Scientist: The target is an MmcQ/YjbR family DNA-binding protein from Campylobacter, possibly a single domain of it: MMPVRKRVFSYIEEKFGSQGERIFDKHPEFAVFRHAKNRKWFAVFMRVDGGKLGLKSAHELEILNLKCKPDLAAILRDGDQILPAYHMNKKHWISVNLSSKIAPGQVEDLIDLSFELTR

The starting binder is this nanobody: DVQLVESGGGLVQAGGSLRLSCAASGFPLGSSITYWGRQAPGKGREWVSGILSNSDTAYYASSVKGRFTISRDNAKNTLYLQMNNLKPEDTALYYCATYRYSLGASESDRDYWGQGTQVTVSS

Computed backbone of the complex, before any changes:
């Protein structure tokens, strides 16, 4: 079974032709996914301490920041699988907790939405 | 052409149940994020419940969680909302909607929604 990070990266590459760009000198494992034409970010992979995400866990978690409609983001936030955006605008972005039990299809749907919102 | 047609609304006493239907045409429901919203007279729109296209994961506003159940029948291209234990504050025009985007469309694609079906809950 493939790690969730690798599955997500492969999904983005195969569907949208976007490769993860490693632009964070202090965090070589972070990756930014951009549209080819307008260069807007539509997904940002990070590894972040659970405490900084408002969780009780001390473990480092894998997250994917995605753009989302504000009213949908408000409904999706559950404090476990979908969190207030880390590092990004919290009104228009969410942090998807890839270390959670979130269903792969749900992650794919949210990636697709972010891609369309950033066209 | 995209079309959403709601039905199943009506007048019901508090504590009662209704089942709303939303027949979609012009696109497969399974290919989009679909949801129910509502608007009470003189108030803004409120998200009620939604279902994602790939996961069958259902989402609910806190005000309806535990009382309402969303479902989708892809073969009939129809979205449903089962509403139990209805309260007077559930009185609203209920509409279904979808997030739908065209490749190459304007930056701000609009949600598509129907005209709605009225739900009135008497005390």
């Amino acid at each position: 079974m493939m790690p969730v990070r690798k599955r997500v990266f492969s999904y983005i590459e195969e569907k949208f032709g976007s490769q993860g760009e490693r632009i964070f000198d202090k965090h070589p494992e972070f990756a930014v996914f951009r549209h080819a034409k307008n260069r807007k970010w539509f997904a940002v992979f990070m590894r972040v301490d659970g405490g900084k995400l408002g969780l009780k866990s001390a473990h480092e978690l894998e997250i994917l920041n995605l753009k989302c409609k504000p009213d949908l983001a408000a409904i999706l936030r559950d404090g476990d699988q979908i969190l207030p955006a880390y590092h990004m605008n919290k009104k228009h972005w969410i942090s998807v907790n890839l270390s959670s039990k979130i269903a792969p299809g749900q992650v794919e749907d949210l990636i697709d939405l972010s891609f369309e919102l950033t066209r | 052409d995209v079309q959403l047609v709601e039905s199943g609304g009506g007048l019901v006493q508090a504590g009662g149940s209704l089942r709303l239907s939303c027949a979609a045409s012009g696109f497969p429901l399974g290919s989009s994020i679909t949801y129910w919203g509502r608007q009470a007279p003189g108030k803004g729109r409120e998200w009620v419940s939604g279902i994602l296209s790939n996961s069958d994961t259902a989402y609910y506003a806190s005000s309806v969680k535990g009382r309402f159940t969303i479902s989708r029948d892809n073969a009939k291209n129809t979205l449903y909302l089962q509403m139990n234990n209805l309260k007077p504050e559930d009185t609203a025009l209920y509409y279904c909607a979808t997030y739908r985007y065209s490749l190459g469309a304007s930056e701000s694609d609009r949600d598509y929604w129907g005209q709605g079906t009225q739900v009135t809950v008497s005390s």

Where do they meet?

Colleague: At a mostly helical site mixing acidic, basic and hydrophobic side chains. All the structures and binding changes here are computed, with no measurement to confirm them. Numbering is sequential along each chain, rather than by an antibody scheme.

The binder's CDR2 loop sits against target G105, Q106 and D109, while CDR3 reaches target K69 and E116. I33 in CDR1 touches target L113, and framework W47 rests on target D71, L72 and I75.

Scientist: Will the target be bound less tightly after D111F in CDR3?

Colleague: Yes, less tightly, by prediction. Binder D111 forms a salt bridge with target K69, which an uncharged phenylalanine cannot do. That loss is the likely cause, though the variant has no reliable modelled placement. The start remains the running best.

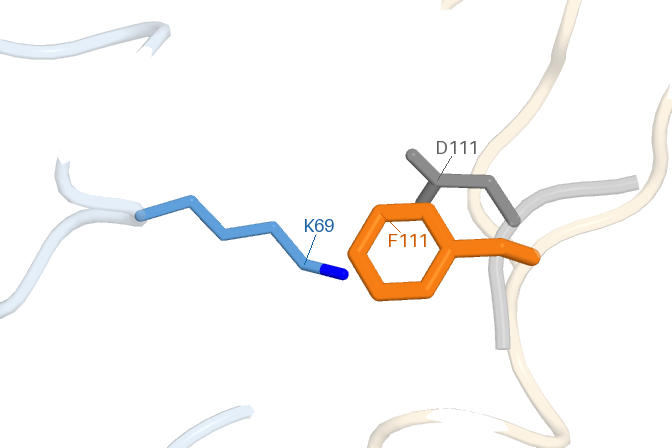
D111F overlaid on the earlier pose near target K69, with the old side chain gray, the new one orange and the target blue. Only one of the repeated predictions is pictured each time, with dashes for its possible hydrogen bonds; the text counts only contacts that most of the models share.

Scientist: Would L52Q in CDR2 with Y101M in CDR3 compromise the binder's hold?

Colleague: Yes, a weaker hold is predicted, so neither is kept. L52 lies against target Q106 and D109, and Y101 against target E116. The new contacts are uncertain. Making the leucine polar or removing the aromatic ring could each spoil packing.

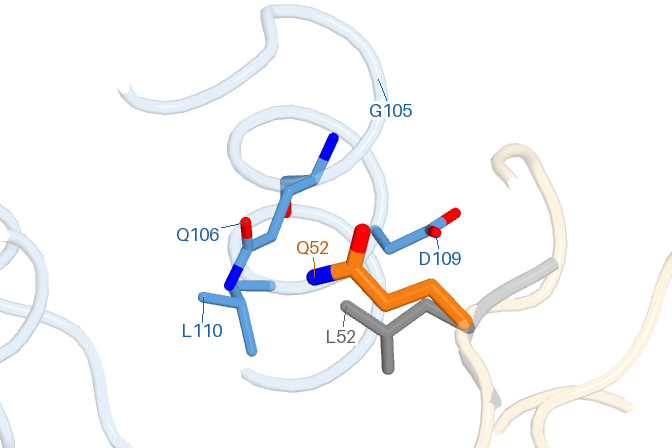
L52Q overlaid on the earlier pose, with target G105, Q106, D109 and L110.

Scientist: How would you categorise N54K in CDR2: affinity-enhancing, reducing or neutral?

Colleague: Affinity-enhancing, as computed. The asparagine touches target G105 and hydrogen-bonds to target D109. Lysine keeps the backbone bond to that aspartate and reaches farther, hydrogen-bonding to target Y11 and forming a salt bridge with target D112. Those gains apparently outweigh the like charge of target K15 nearby. This variant becomes the running best.

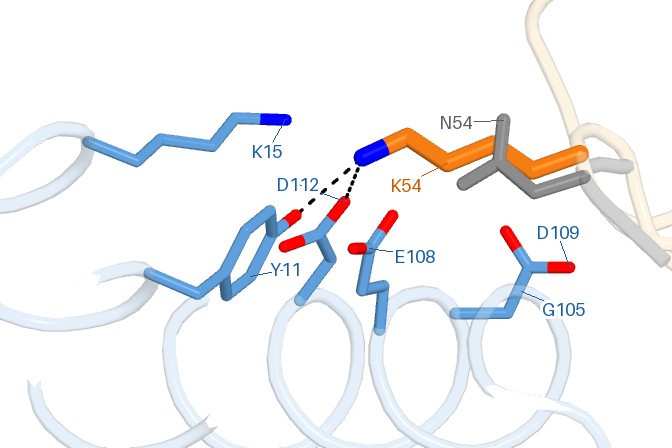
N54K among target Y11, K15, D109 and D112.

Scientist: Does S55T in CDR2 with Y99A in CDR3 strengthen binding?

Colleague: No, predicted binding gets weaker, and both are dropped. In the running best, S55 fits against target G105 and Q106 and hydrogen-bonds to target D109, while Y99 covers target K69, L113 and L117. The variant cannot be placed with confidence. Alanine presumably gives up the ring's packing, but threonine's extra methyl might also crowd its neighbours.

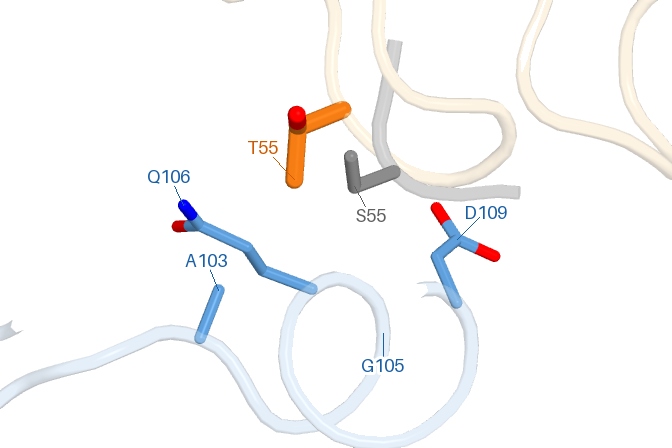
S55T beside target A103, G105, Q106 and D109.

Scientist: Will the target be held less tightly after K54S?

Colleague: Yes, far less tightly in the prediction, so K54 stays. No dependable pose emerges, but serine is short and uncharged, and probably cannot replace lysine's links to target Y11 and D112.

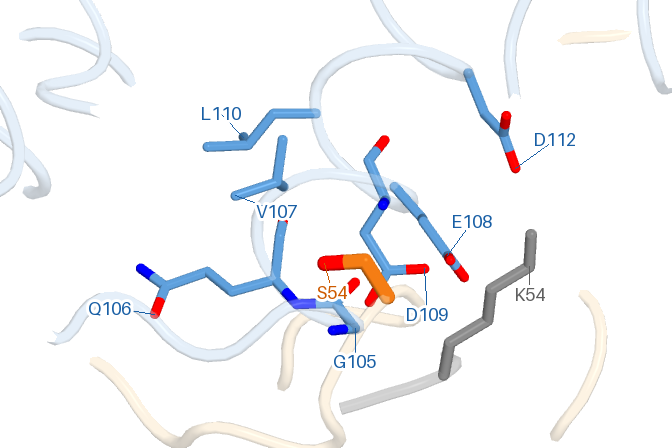
K54S overlaid on the earlier pose, near target E108, D109 and D112.

Scientist: Would S55K, together with D109Y in the binder's own CDR3, compromise the hold?

Colleague: Yes, it is expected to loosen greatly, and neither is kept. Binder D109 has no steady partner, whereas S55 hydrogen-bonds to target D109. Lysine might seem suited to an acidic neighbour, yet may be too long for this spot. With paired mutations and an unresolved pose, that remains a guess.

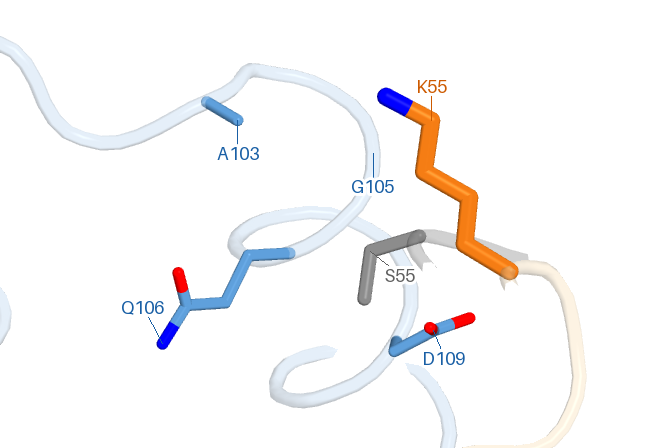
S55K beside target A103, G105, Q106 and D109.

Scientist: Which category fits S53F with Y59K, both in CDR2?

Colleague: Strongly affinity-reducing, by prediction, so the running best stands. S53 hydrogen-bonds to target D109. Y59 lies on target I75 and L76 and hydrogen-bonds to target Q106. Where the replacements sit is unclear, but phenylalanine may be too bulky, and lysine seems a poor match for that hydrophobic patch.

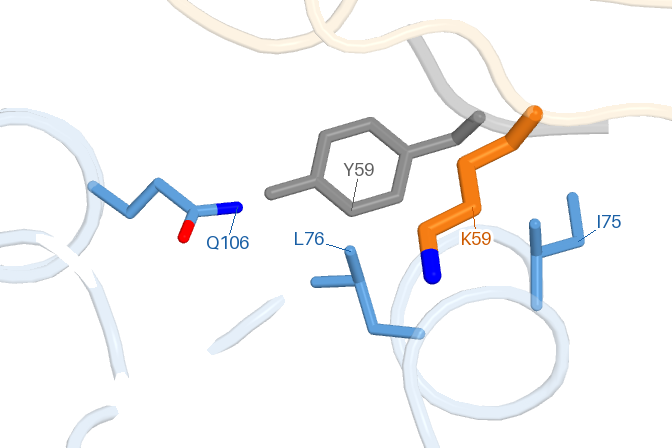
Y59K near target I75, L76 and Q106.

Scientist: Does combining I33R, Y59H, Y99F and Y101H strengthen binding?

Colleague: No, computed binding gets much weaker, and none carries forward. Arginine puts a charge where I33 meets hydrophobic target L113. The other mutations shrink rings or remove hydroxyls from tyrosines that touch the target. Without a trustworthy structure or separate variants, I cannot divide the blame.

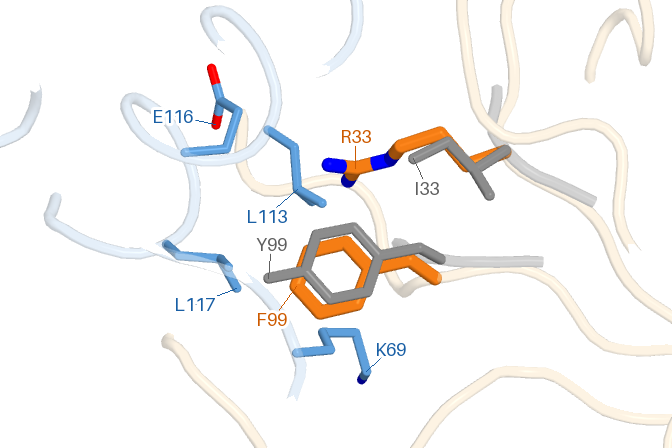
Y99F and I33R overlaid on the earlier pose, with target K69, L113, E116 and L117.

Scientist: Will the target be bound less tightly after S53P?

Colleague: No, more tightly, as modelled. Serine's hydrogen bond to target D109 gives way to proline packing against the same residue. That exchange alone hardly explains the gain; perhaps proline's restricted backbone steadies CDR2 in a useful shape. P53 joins the running best.

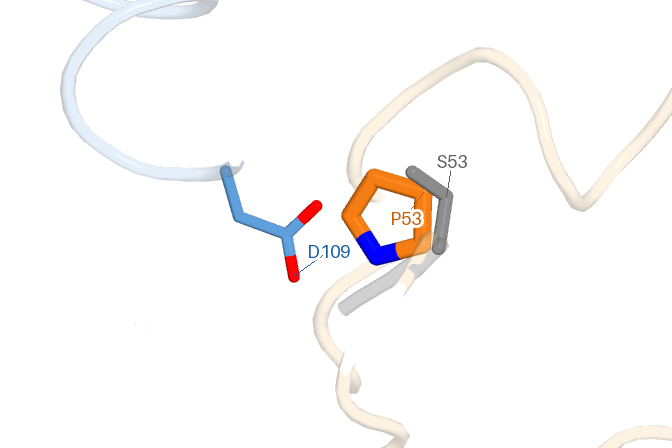
S53P beside target D109.

Scientist: Would P53H, S55Q, Y99I and D111Q together compromise the hold?

Colleague: Yes, severely, according to the prediction, so all are discarded. The variant's position is uncertain. Larger side chains replace compact P53 and S55 against target D109, and neutral glutamine cannot keep the salt bridge to target K69. Y99 only grazes that lysine in the running best. Any of these mutations could contribute.

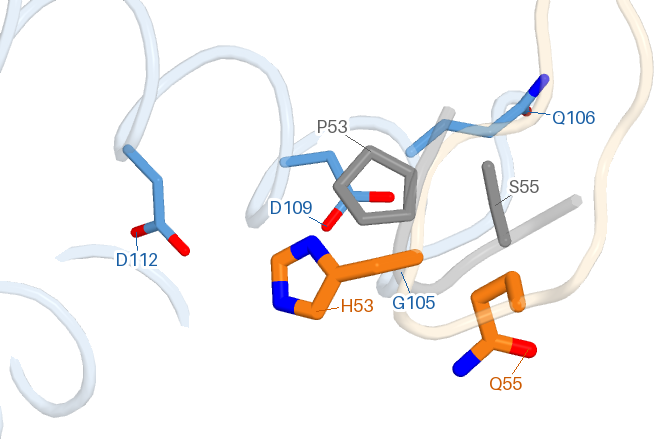
S55Q and P53H near target G105, Q106, D109 and D112.

Scientist: How would you categorise S102A in CDR3?

Colleague: Affinity-neutral, as computed. Neither serine nor alanine makes lasting contact with the target, so the hydroxyl seems to matter little. The running best keeps S102.

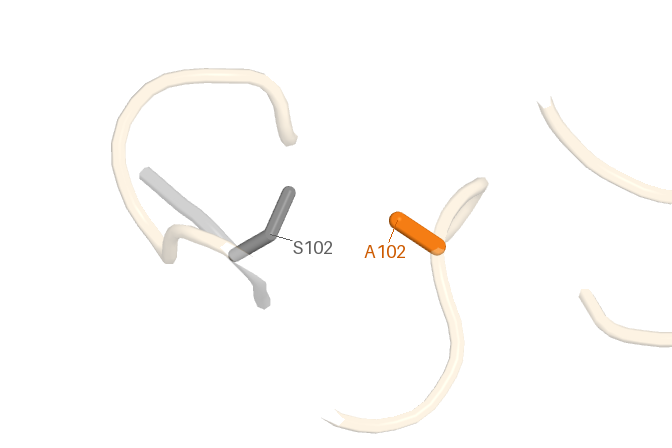
S102A with the old binder overlaid on the new pose and no target residue close enough to draw.

Scientist: Does T57V in CDR2 with D109S in the binder's CDR3 strengthen binding?

Colleague: Yes, it is predicted to, and both enter the running best. Valine rests on target Q106 as threonine does. Binder D109 only brushes target K69, whereas S109 hydrogen-bonds to target E116. Swapping a negative charge for a hydroxyl near that glutamate plausibly helps, although valine's share cannot be separated.

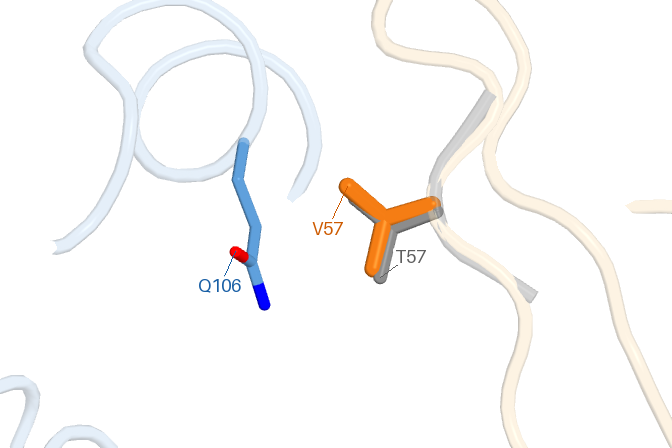
T57V beside target Q106.

Scientist: On this new background, will the target be bound less tightly after S102A?

Colleague: No, about equally tightly in the model. Binder S102 now touches target R119 and makes a backbone hydrogen bond to target E116. Alanine preserves both, which suggests neither needs the hydroxyl. The running best is unchanged.

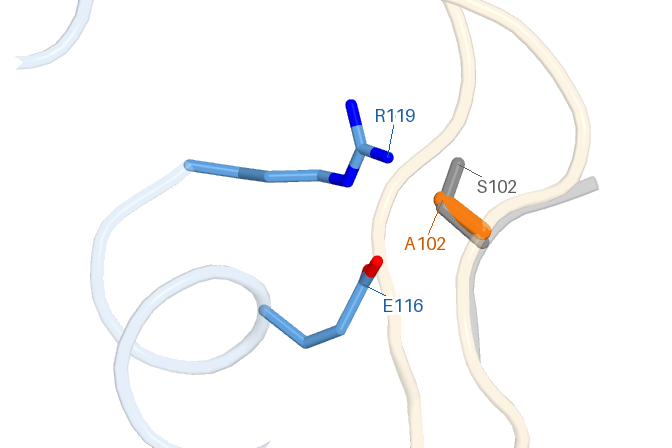
S102A beside target E116 and R119.

Scientist: Would I33V, Y99V, S102R and S109F compromise the hold?

Colleague: Yes, a weaker hold is expected, and none is kept. The valines touch the same target residues as their predecessors. However, R102 loses the backbone bond to target E116 and brings positive charge near target R119. F109 trades the serine's hydrogen bond for packing on that same target arginine, and binder Y101 loses contact with target L113. Repulsion and lost contacts may both count.

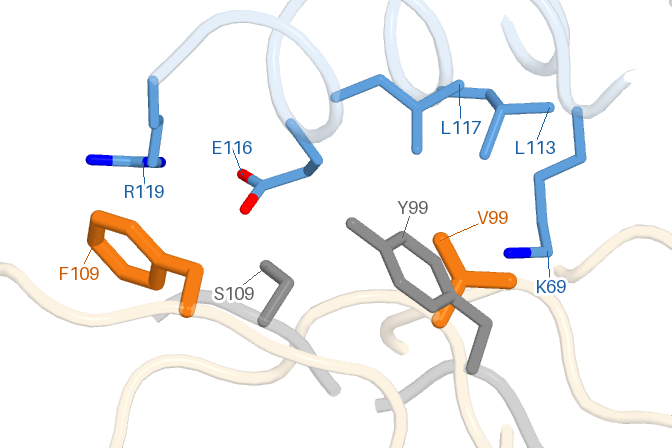
Y99V and S109F with target K69, L113, E116, L117 and R119.

Scientist: Which category fits T34N in CDR1, V57A in CDR2, and S102A and A105P in CDR3?

Colleague: Affinity-enhancing, by prediction, and all carry forward. A57 still touches target Q106. A102 stays against target R119, though without the backbone bond to target E116. Binder positions 34 and 105 have no stable target contact before or after. The contacts do not explain the gain; a change in loop shape is one possibility.

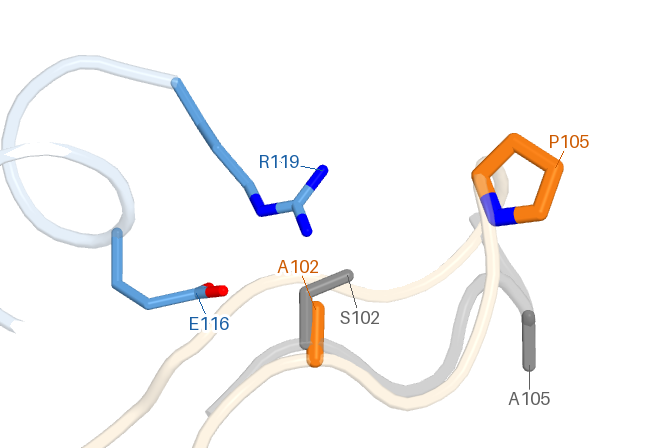
S102A and A105P with target E116 and R119.

Scientist: Which design is best overall?

Colleague: That last variant, predicted to bind far better than the start, with a confidently modelled interface. It carries T34N, S53P, N54K, T57A, S102A, A105P and D109S: DVQLVESGGGLVQAGGSLRLSCAASGFPLGSSINYWGRQAPGKGREWVSGILPKSDAAYYASSVKGRFTISRDNAKNTLYLQMNNLKPEDTALYYCATYRYALGPSESSRDYWGQGTQVTVSS

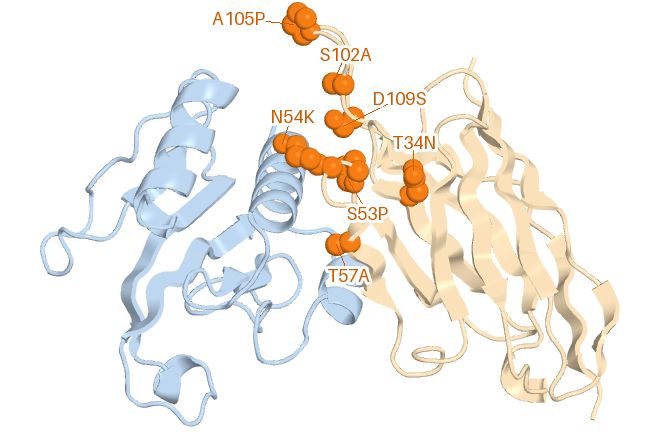
The final complex, with the target pale blue, the binder pale orange and side chains that differ from the start as orange spheres.

Scientist: So what does this target want from a binder?

Colleague: The predictions favor a CDR2 fitted closely around target D109, with leucine at 52, proline at 53 and a small hydrogen-bonding serine at 55. At 54 they favor a long, positive side chain: in the final design, lysine bridges to target E108 and D112.

They also favor covering the hydrophobic patches, with binder Y59 on target I75 and L76, and binder I33, Y99 and Y101 around target L113, although that evidence comes from combined mutations. In CDR3, an acid at 111 suits target K69, and serine at 109 appears to suit target E116. Binder position 102 accepts serine or alanine.

Avoid shortening binder K54 to serine or removing the charge of binder D111. Less certainly, avoid bulky residues at binder positions 53 and 55, replacing the interface tyrosines, and putting positive charge beside target L113 or R119.